Redesigning a nanobody against a death-on-curing family toxin

The target was a death-on-curing family toxin from a type II toxin-antitoxin system of Eubacteriales. The binding site lay on helices near its N-terminus and around its eighties, together with neighbouring loops. Every structure and outcome described here was predicted by computation, and none was measured in an assay.

Target sequence: MINLTLEEVLLLHEKLLNITDGLAGTRDLGLLESALYGVLQGFGNEEAYPTPEQRAARLAFSITQNHPFLDGNKRTAMLVMLMTLRLNQVQIRYSQQELIRLGFSVADGSLGYEGILNWINHHKLQGSDG

Starting nanobody (VHH): QVQLVESGGGLVQTGGSLRLSCAASGRTDSIKSMGWFRQAPGKEREFVSSIYLRLGITFYANSVKGRFTISRDNAKNTVYLQMNSLKAEDTAVYYCAARVSLTSLRPIPEAYDYWGQGTQVTVSS

Predicted starting complex, target first:
Amino acid sequence: MINLTLEEVLLLHEKLLNITDGLAGTRDLGLLESALYGVLQGFGNEEAYPTPEQRAARLAFSITQNHPFLDGNKRTAMLVMLMTLRLNQVQIRYSQQELIRLGFSVADGSLGYEGILNWINHHKLQGSDG
Amino acid sequence: QVQLVESGGGLVQTGGSLRLSCAASGRTDSIKSMGWFRQAPGKEREFVSSIYLRLGITFYANSVKGRFTISRDNAKNTVYLQMNSLKAEDTAVYYCAARVSLTSLRPIPEAYDYWGQGTQVTVSS
């Protein structure tokens, strides 16, 4: 499983918002760290989020809900989700409108973690299972 | 220990194009980001462009957006700067730079650990 680092999420946020100081755009760095550490949680021999799809969905949910940035939390959450899937060779197909609606649905509370996970699984390409 | 060697500089007319190359050697596995700075006579070294090698994330100074493109060839440990629509104000010594840490995300020279010797780009009318 390939995971994004804290620094890499900050780079993605900077790229998305076209800024050059990611810490200037951060409201609370601890909330971002909490979201990233949350996907690594588990008890005994079981990880809470053992698949790339589950980790991507959890990251999208947590970044959106924790609101770690001054701006671009929804868009960063969606980009982190997409990059996590891509790094782990999970291919999905979606329209720009579908992605925007997903972001708003997570932000307004109408979709939680399971809804995001279902969205990912519904948009997977046939052959992405390798 | 990393060595950086730039190439591709030269004299070009306004509106022309040049492609700079920067080859890295030595402990290249430690490099997280590579980029370009430039320095005109009497001025401070300024950020031009960078690329985060693992994810291919690119950054550009506002003065070069839309005209310059940074790219990478990880197999050759080389980054390129394609410079199109060149202007007189692009005249400078261009330095390749590499960093092994992202503890500061600011695009400033102090964040970079290794530097090339520079290649001259001169844009004339």
């Amino acid at each position: 499983m390939i995971n994004l680092t804290l620094e890499e999420v900050l780079l993605l946020h900077e790229k998305l918002l076209n800024i050059t100081d990611g810490l200037a755009g951060t409201r609370d760095l601890g909330l971002l760290e909490s979201a990233l550490y949350g996907v690594l949680q588990g008890f005994g021999n079981e990880e809470a989020y053992p698949t790339p799809e589950q980790r991507a969905a959890r990251l999208a949910f947590s970044i959106t809900q924790n609101h770690p940035f001054l701006d671009g939390n929804k868009r960063t959450a969606m980009l982190v989700m997409l990059m996590t899937l891509r790094l782990n060779q999970v291919q999905i197909r979606y329209s720009q409108q579908e992605l925007i609606r997903l972001g708003f649905s997570v932000a307004d509370g109408s979709l939680g973690y399971e809804g995001i996970l279902n969205w990912i699984n519904h948009h997977k390409l046939q052959g992405s299972d390798g | 220990q990393v060595q950086l060697v730039e190439s591709g500089g030269g004299l070009v007319q306004t509106g022309g194009s040049l492609r700079l190359s920067c080859a890295a050697s030595g402990r290249t596995d430690s490099i997280k980001s590579m980029g370009w700075f430039r320095q005109a006579p009497g001025k401070e070294r300024e950020f031009v462009s960078s690329i985060y090698l693992r994810l291919g994330i690119t950054f550009y100074a506002n003065s070069v957006k839309g005209r310059f493109t940074i790219s990478r060839d990880n197999a050759k440990n080389t980054v390129y700067l394609q410079m199109n629509s060149l202007k007189a104000e692009d005249t400078a010594v261009y330095y390749c730079a590499a960093r092994v840490s992202l503890t500061s995300l600011r695009p400033i020279p102090e964040a970079y650990d290794y530097w090339g010797q520079g290649t001259q780009v001169t844009v004339s009318s």

Residues are numbered sequentially along each chain, without an antibody numbering scheme. All edits were made in the binder, each time on the best design so far, called the parent sequence. At the outset, the binder's CDR2 loop covered target Glu8, Leu11, Leu12 and Lys15, while CDR3 reached from target Glu7 to the loop at Thr20 and Asp21.

Trial 1. Predicted binding after p.Thr58His was worse than that of the parent sequence, which was kept. In CDR2, threonine had made two hydrogen bonds to target Lys15, one through its own backbone. Histidine retained only the backbone bond, so the missing hydroxyl may explain the loss.

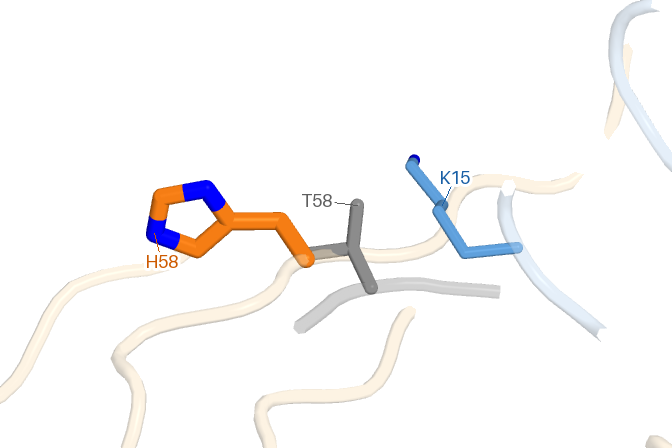
The p.Thr58His edit beside target Lys15, with the old side chain gray, the new one orange and target residues blue. Only one of the repeated predictions is pictured each time, with dashes for its possible hydrogen bonds; some don't hold up in repeat predictions, and the text doesn't count them.

Trial 2. With p.Leu55Ile + p.Leu102Arg, predicted binding persisted about unchanged, and the parent sequence stayed. In CDR2, isolucine's earlier branching accompanied a shift from target Leu4 and Leu87 to Leu11 and Leu12, with Glu8 still in contact. In CDR3, leucine had rested against target Glu7, which arginine only grazed despite its opposite charge. Binder Tyr52 also lost its hydrogen bond and packing with target Glu8.

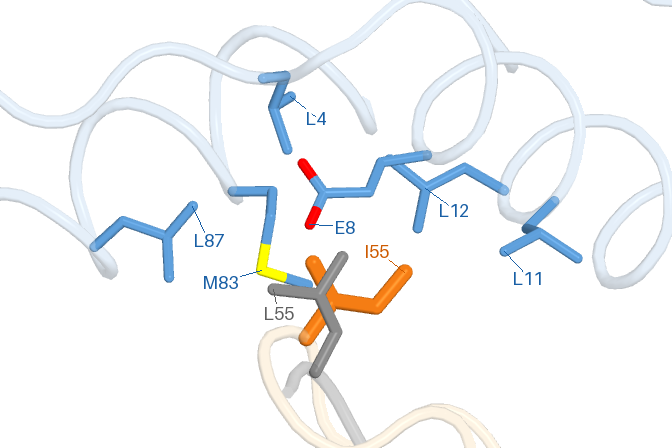
The p.Leu55Ile edit with target Leu4, Glu8, Leu11, Leu12, Met83 and Leu87.

Trial 3. Bearing p.Leu102Arg + p.Leu105Lys, the binder was predicted to bind more strongly, and it became the parent sequence. Both new CDR3 side chains made little contact. Arg102 skimmed target Glu7, and Lys105 gave up leucine's packing on target Leu10, Leu11 and Glu14 to brush Gly22. Binder Leu55 additionally reached target Met83. Added positive charge may have suited this acidic surface, but the contacts did not explain the gain, and neither edit was tested alone.

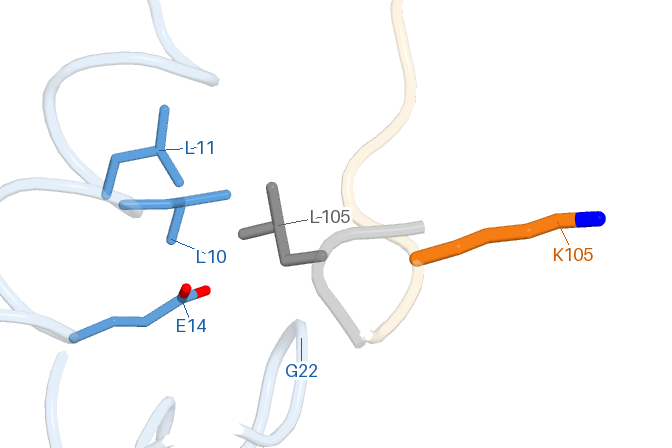
The p.Leu105Lys edit with target Leu10, Leu11, Glu14 and Gly22.

Trial 4. According to the model, p.Leu55Ile + p.Thr58His + p.Arg102Leu likely had little effect on binding, so the parent sequence was retained. Ile55 again traded target Leu4 and Leu87 for Leu11 and Leu12. His58 lacked threonine's second hydrogen bond to target Lys15, and binder Tyr52 let go of target Glu8. Leu102, however, restored packing against target Glu7. Gains and losses may have cancelled.

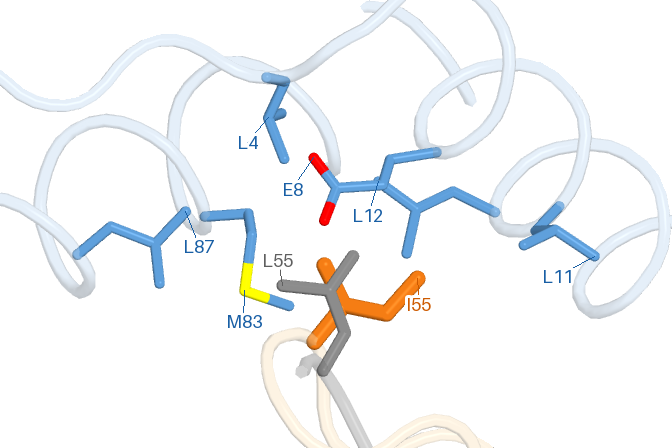
The p.Leu55Ile edit among target Leu4, Glu8, Leu11, Leu12, Met83 and Leu87.

Trial 5. Compared with the parent sequence, the binder carrying p.Tyr52Pro + p.Leu55Ile + p.Pro107Thr showed a predicted gain in affinity, and all three edits were carried forward. In CDR2, Pro52 kept tyrosine's contact with target Leu11 but none with Glu8, while Ile55 lay against target Glu8, Leu11, Leu12 and Met83. In CDR3, Thr107 touched target Thr20, as proline had. Next door, binder Arg106 gained a salt bridge to target Glu14 and a hydrogen bond to the backbone of Ile19, although binder Thr58 lost its side-chain bond to target Lys15. Removing the rigid Pro107 may have let Arg106 settle, but no single edit could be credited.

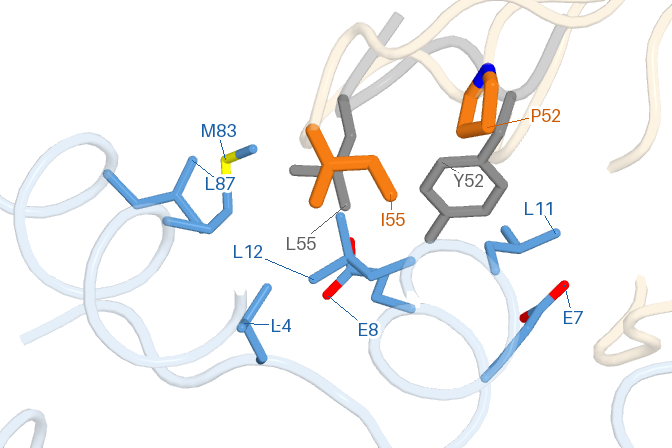
The p.Leu55Ile and p.Tyr52Pro edits with target residues including Glu8, Leu11, Leu12 and Met83.

Trial 6. For p.Arg102Leu, the computed verdict was a gain, and the variant became the parent sequence. Where arginine had hardly met target Glu7, leucine packed against both Glu7 and Leu11, and binder Thr103 joined it on Glu7. The gain came despite losing a salt bridge from binder Arg99 to target Glu7 and the contact of binder Ile57 with target Lys15. Nonpolar packing apparently mattered more here than charge, since even glutamate offers a hydrocarbon stem to lean on.

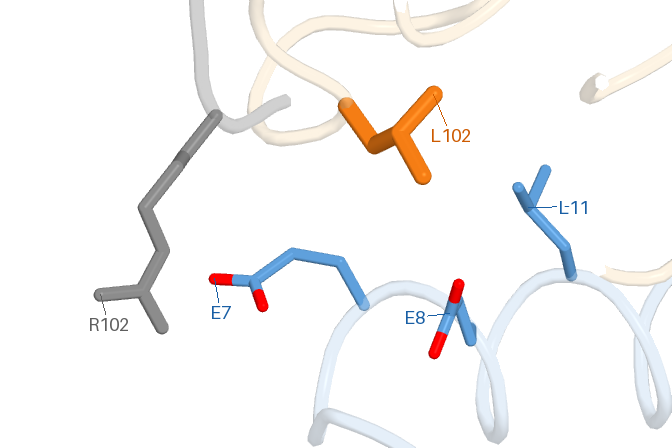
The p.Arg102Leu edit with target Glu7, Glu8 and Leu11.

Trial 7. Predicted binding after p.Thr58Ala + p.Phe59Ile was far worse than that of the parent sequence, and both edits were dropped. The variant could not be placed reliably on the target. Thr58 had bonded to target Lys15 through its backbone, which alanine could also do, whereas the Phe59 ring in CDR2 had spanned target Leu11, Glu14 and Lys15. Losing that broad ring was the likelier cause, though it was not isolated.

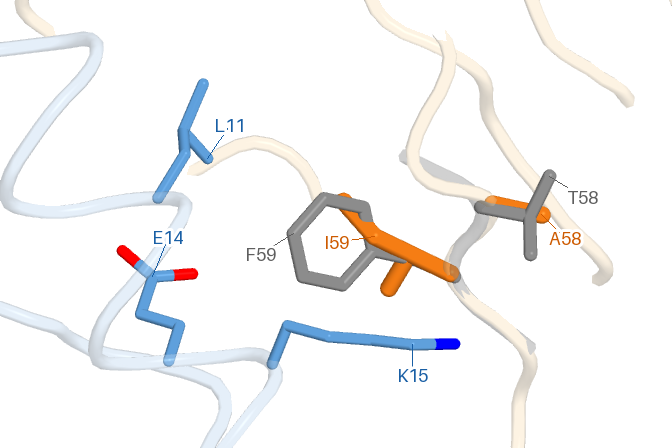
The p.Phe59Ile and p.Thr58Ala edits laid onto the parent sequence's pose, with target Leu11, Glu14 and Lys15.

Trial 8. With p.Pro52Tyr + p.Leu102Ile + p.Ser104Arg, predicted binding deteriorated sharply, so the parent sequence stood. Tyr52 touched target Leu11, like proline, without regaining its original hydrogen bond to Glu8. Ile102 kept target Glu7 but lost Leu11, and CDR3 position 104 made no lasting contact as either serine or arginine. Binder Thr107 left target Thr20, while binder Ile55 picked up Leu11. These modest changes did not fully explain so large a drop.

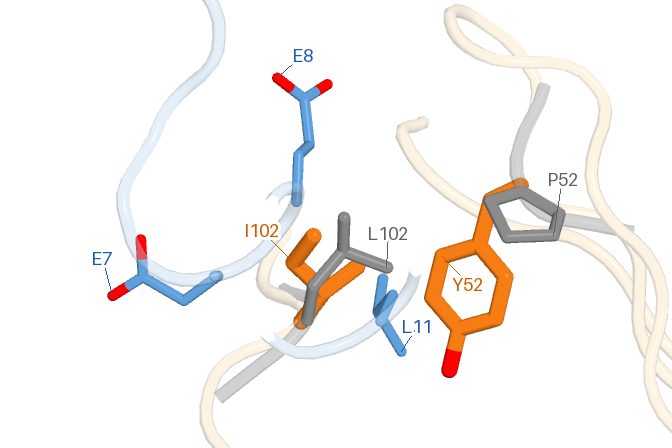
The p.Leu102Ile and p.Pro52Tyr edits with target Glu7, Glu8 and Leu11.

Trial 9. Bearing p.Phe59Val + p.Leu102Trp, the binder was expected to bind far less strongly, and it was discarded. No dependable binding geometry emerged. Both original residues had packed against target Leu11. Valine may have been too small to replace the ring, or tryptophan too bulky beside target Glu7, or both.

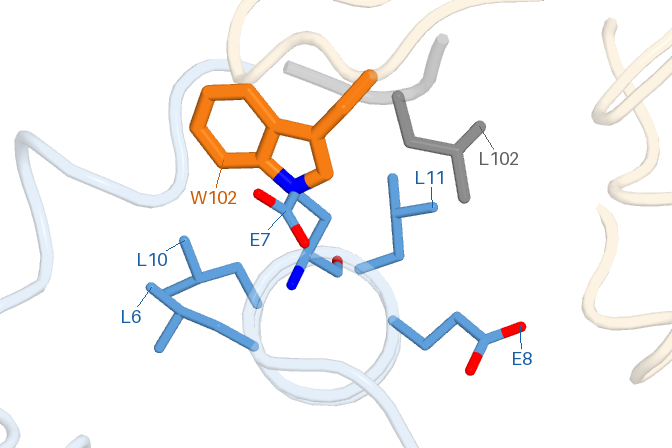
The p.Leu102Trp edit laid onto the parent sequence's pose, with target residues including Glu7, Leu10 and Leu11.

Trial 10. The model indicated that p.Ile55Leu likely left binding about the same, and Ile55 was kept. Leucine preserved the contacts with target Glu8, Leu12 and Met83 and added Leu11. This largely hydrophobic patch seemed to accept either isomer, suggesting that isoleucine itself had contributed little in trial 5.

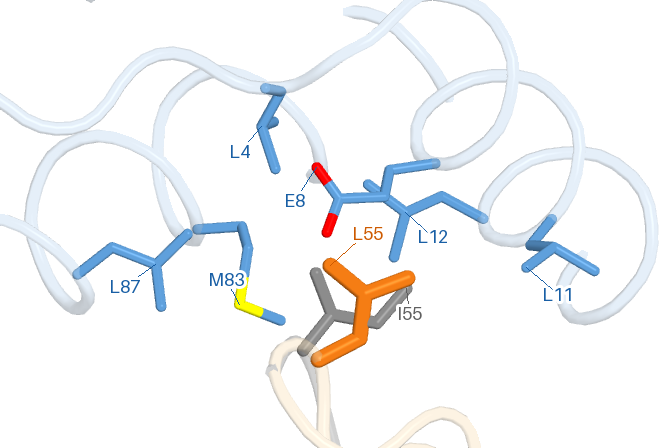
The p.Ile55Leu edit with target residues including Glu8, Leu11, Leu12 and Met83.

Trial 11. Against the parent sequence, the binder carrying p.Ile55Glu + p.Arg106Met showed a large predicted loss of affinity and was set aside. Its position on the target was uncertain. Glutamate would bring a negative charge to the hydrophobic patch beside target Glu8. Methionine could reproduce neither arginine's salt bridge to target Glu14 nor its hydrogen bond to the Ile19 backbone. Either change could have been responsible.

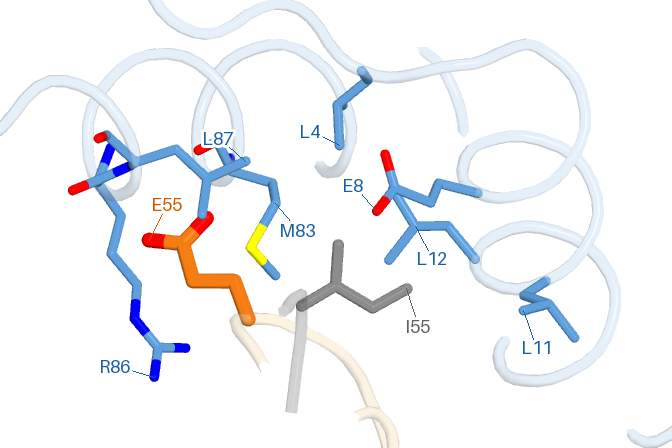
The p.Ile55Glu edit laid onto the parent sequence's pose, with target residues including Glu8, Leu12, Met83 and Arg86.

Trial 12. For p.Ile55Gly + p.Lys105Leu + p.Thr107Pro, the computed verdict was a heavy loss, leaving the parent sequence in place. The model found no convincing arrangement of the complex. Glycine removed the side chain that had covered target Leu12 and Met83. The other edits returned CDR3 to its starting residues, replacing a lysine that now lay against target Asp21 and a threonine against Thr20. Their separate costs remained unknown.

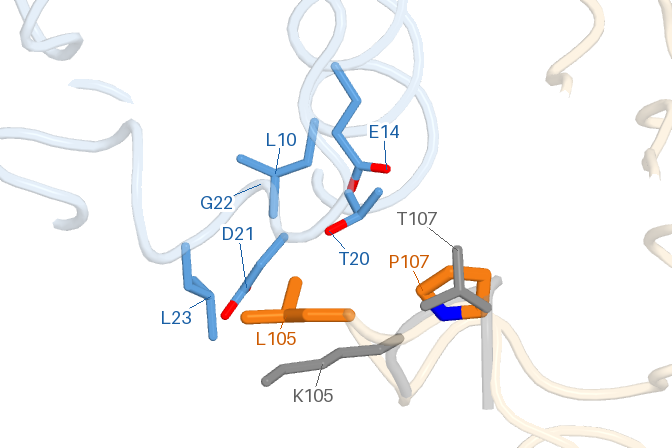
The p.Lys105Leu and p.Thr107Pro edits laid onto the parent sequence's pose, with target residues including Glu14, Thr20 and Asp21.

Trial 13. Predicted binding after p.Arg54Lys + p.Ile57Leu + p.Leu102Ile was far worse than that of the parent sequence, and none was adopted. In CDR2, Lys54 kept arginine's salt bridge to target Glu8 and hydrogen bond to the Asn3 backbone, and added packing on Glu8 and Leu87. Leu57 held target Leu12 but exchanged Leu11 for Lys15, while Ile102 added target Glu8 to Glu7 and Leu11. The contacts did not account for the loss, a caution that conservative edits can preserve interactions yet fare poorly.

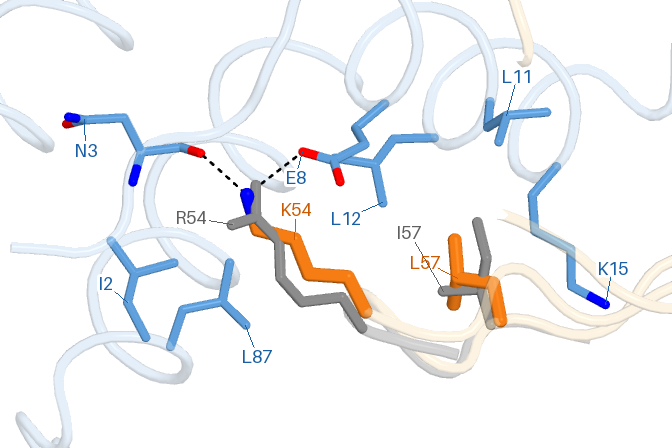
The p.Arg54Lys and p.Ile57Leu edits with target residues including Asn3, Glu8, Leu12 and Lys15.

Trial 14. With p.Leu102Ser, predicted binding deteriorated, and Leu102 stayed. The small, polar serine lost target Leu11 and scarcely reached Glu7, from which binder Thr103 also withdrew. Binder Arg99 regained its salt bridge to target Glu7, and binder Ile55 and Ile57 picked up target Leu11 and Lys15, respectively. These gains apparently could not replace leucine's packing.

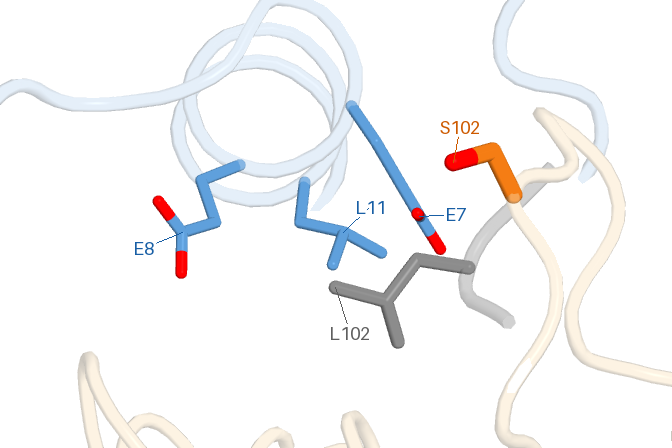
The p.Leu102Ser edit with target Glu7, Glu8 and Leu11.

Trial 15. Bearing p.Phe59Asn + p.Arg99Lys + p.Thr103Asn, the binder was predicted to bind much less strongly and was not retained. The modelled complex was too uncertain to give new contacts. In CDR3, Arg99 had only grazed target Leu11, and Thr103 had rested on Glu7. Replacing the broadly packed Phe59 with a small polar amide looked the most disruptive change, although the three were not separated.

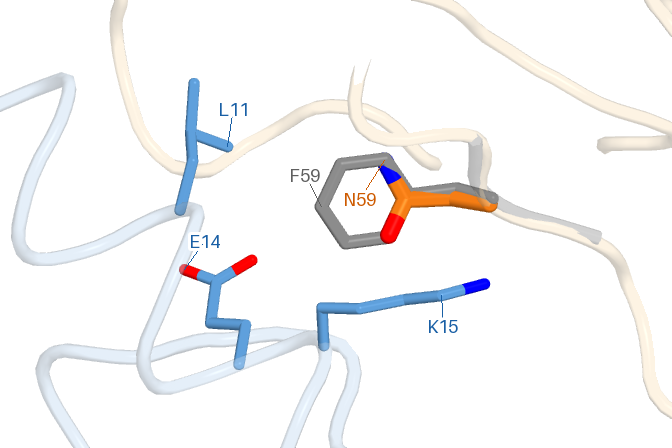
The p.Phe59Asn edit with target Leu11, Glu14 and Lys15.

Trial 16. According to the model, p.Arg54Lys + p.Phe59Tyr likely diminished binding greatly, so the parent sequence remained. Lys54 again kept both polar interactions, and it packed against target Ile2, Glu8 and Leu87. Tyr59 lost target Lys15 and made only glancing contact with Leu11 and Glu14. Elsewhere, binder Ile55 left target Met83, Arg106 lost its bond to target Ile19, and Thr107 left target Thr20. Tyrosine's hydroxyl may have unseated the ring, but Lys54 had also featured in trial 13 and could have shared the blame.

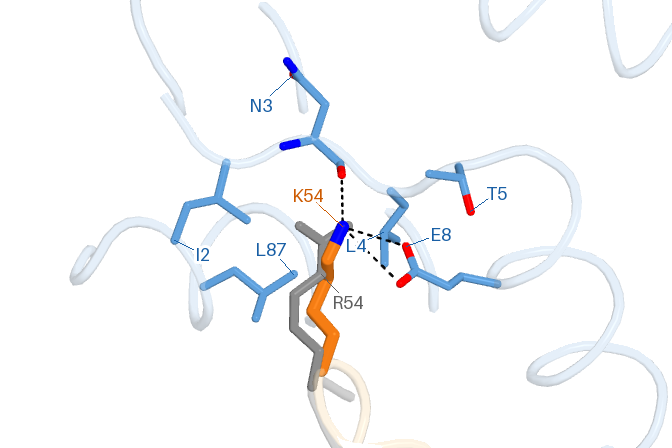
The p.Arg54Lys edit with target residues including Ile2, Asn3, Glu8 and Leu87.

Trial 17. Relative to the parent sequence, the binder carrying p.Leu102Pro showed a predicted loss of affinity, and leucine was kept. Like serine, proline missed target Leu11 and only brushed Glu7. Binder Thr103 again lost its contact, and the Arg99 salt bridge returned. A nonpolar side chain was apparently insufficient without leucine's reach, and proline may also have constrained the loop.

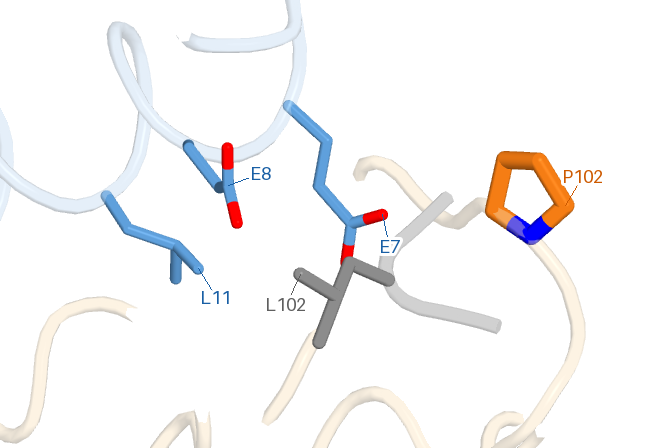
The p.Leu102Pro edit with target Glu7, Glu8 and Leu11.

Trial 18. For p.Thr58Val, the computed verdict was roughly neutral, and the parent sequence was unchanged. Valine, similar in shape to threonine, preserved the backbone hydrogen bond to target Lys15, and binder Ile57 gained contact with that lysine. Unlike in trial 1, the threonine hydroxyl had no bond to lose, which probably made it dispensable.

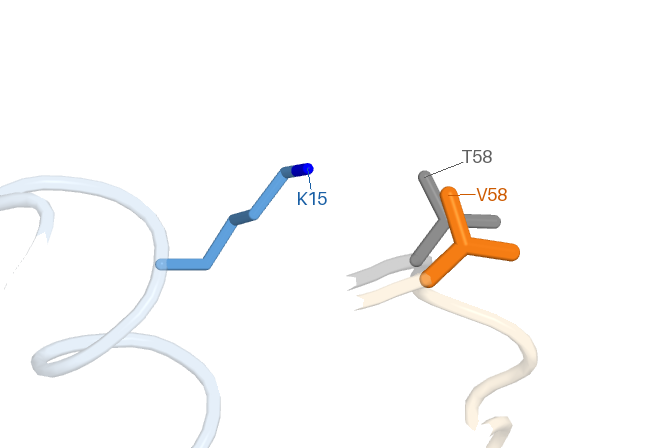
The p.Thr58Val edit beside target Lys15.

The best design overall came from trial 6 and differed from the start by p.Tyr52Pro + p.Leu55Ile + p.Leu105Lys + p.Pro107Thr. Its predicted binding was far better than that of the starting nanobody, and its interface was modelled with confidence.

Final sequence: QVQLVESGGGLVQTGGSLRLSCAASGRTDSIKSMGWFRQAPGKEREFVSSIPLRIGITFYANSVKGRFTISRDNAKNTVYLQMNSLKAEDTAVYYCAARVSLTSKRTIPEAYDYWGQGTQVTVSS

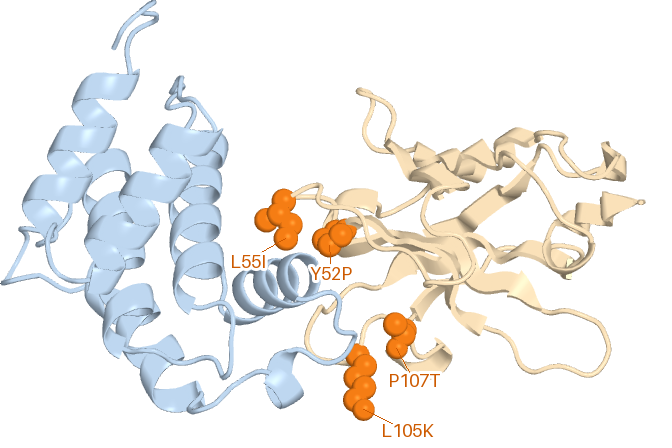
The whole final complex, with the target pale blue, the binder pale orange and side chains that differ from the start as orange spheres.

The predictions favored a binder that covered target Leu11, Leu12 and Met83 with hydrophobic side chains: Pro52, isoleucine or leucine at 55, Ile57, Phe59 and Leu102. Leucine at 102 had the most direct support, outperforming arginine, serine and proline in single edits. Around this core, the favored design paired binder Arg54 with target Glu8 and Asn3, and binder Arg106 with target Glu14 and Ile19. Binder Lys105 and Thr107 lay against target Asp21 and Thr20, and framework Lys65 hydrogen-bonded to target Asn18. Binder position 58 held target Lys15 through its backbone and accepted threonine or valine, whereas histidine fared worse when tried alone.

The predictions argued against short side chains at binder position 102, and against assuming that a positive charge there would profit from target Glu7. They also disfavored every variant that replaced binder Phe59, Arg54 or Arg106, or put glutamate or glycine at 55, although those changes were only tried alongside other edits.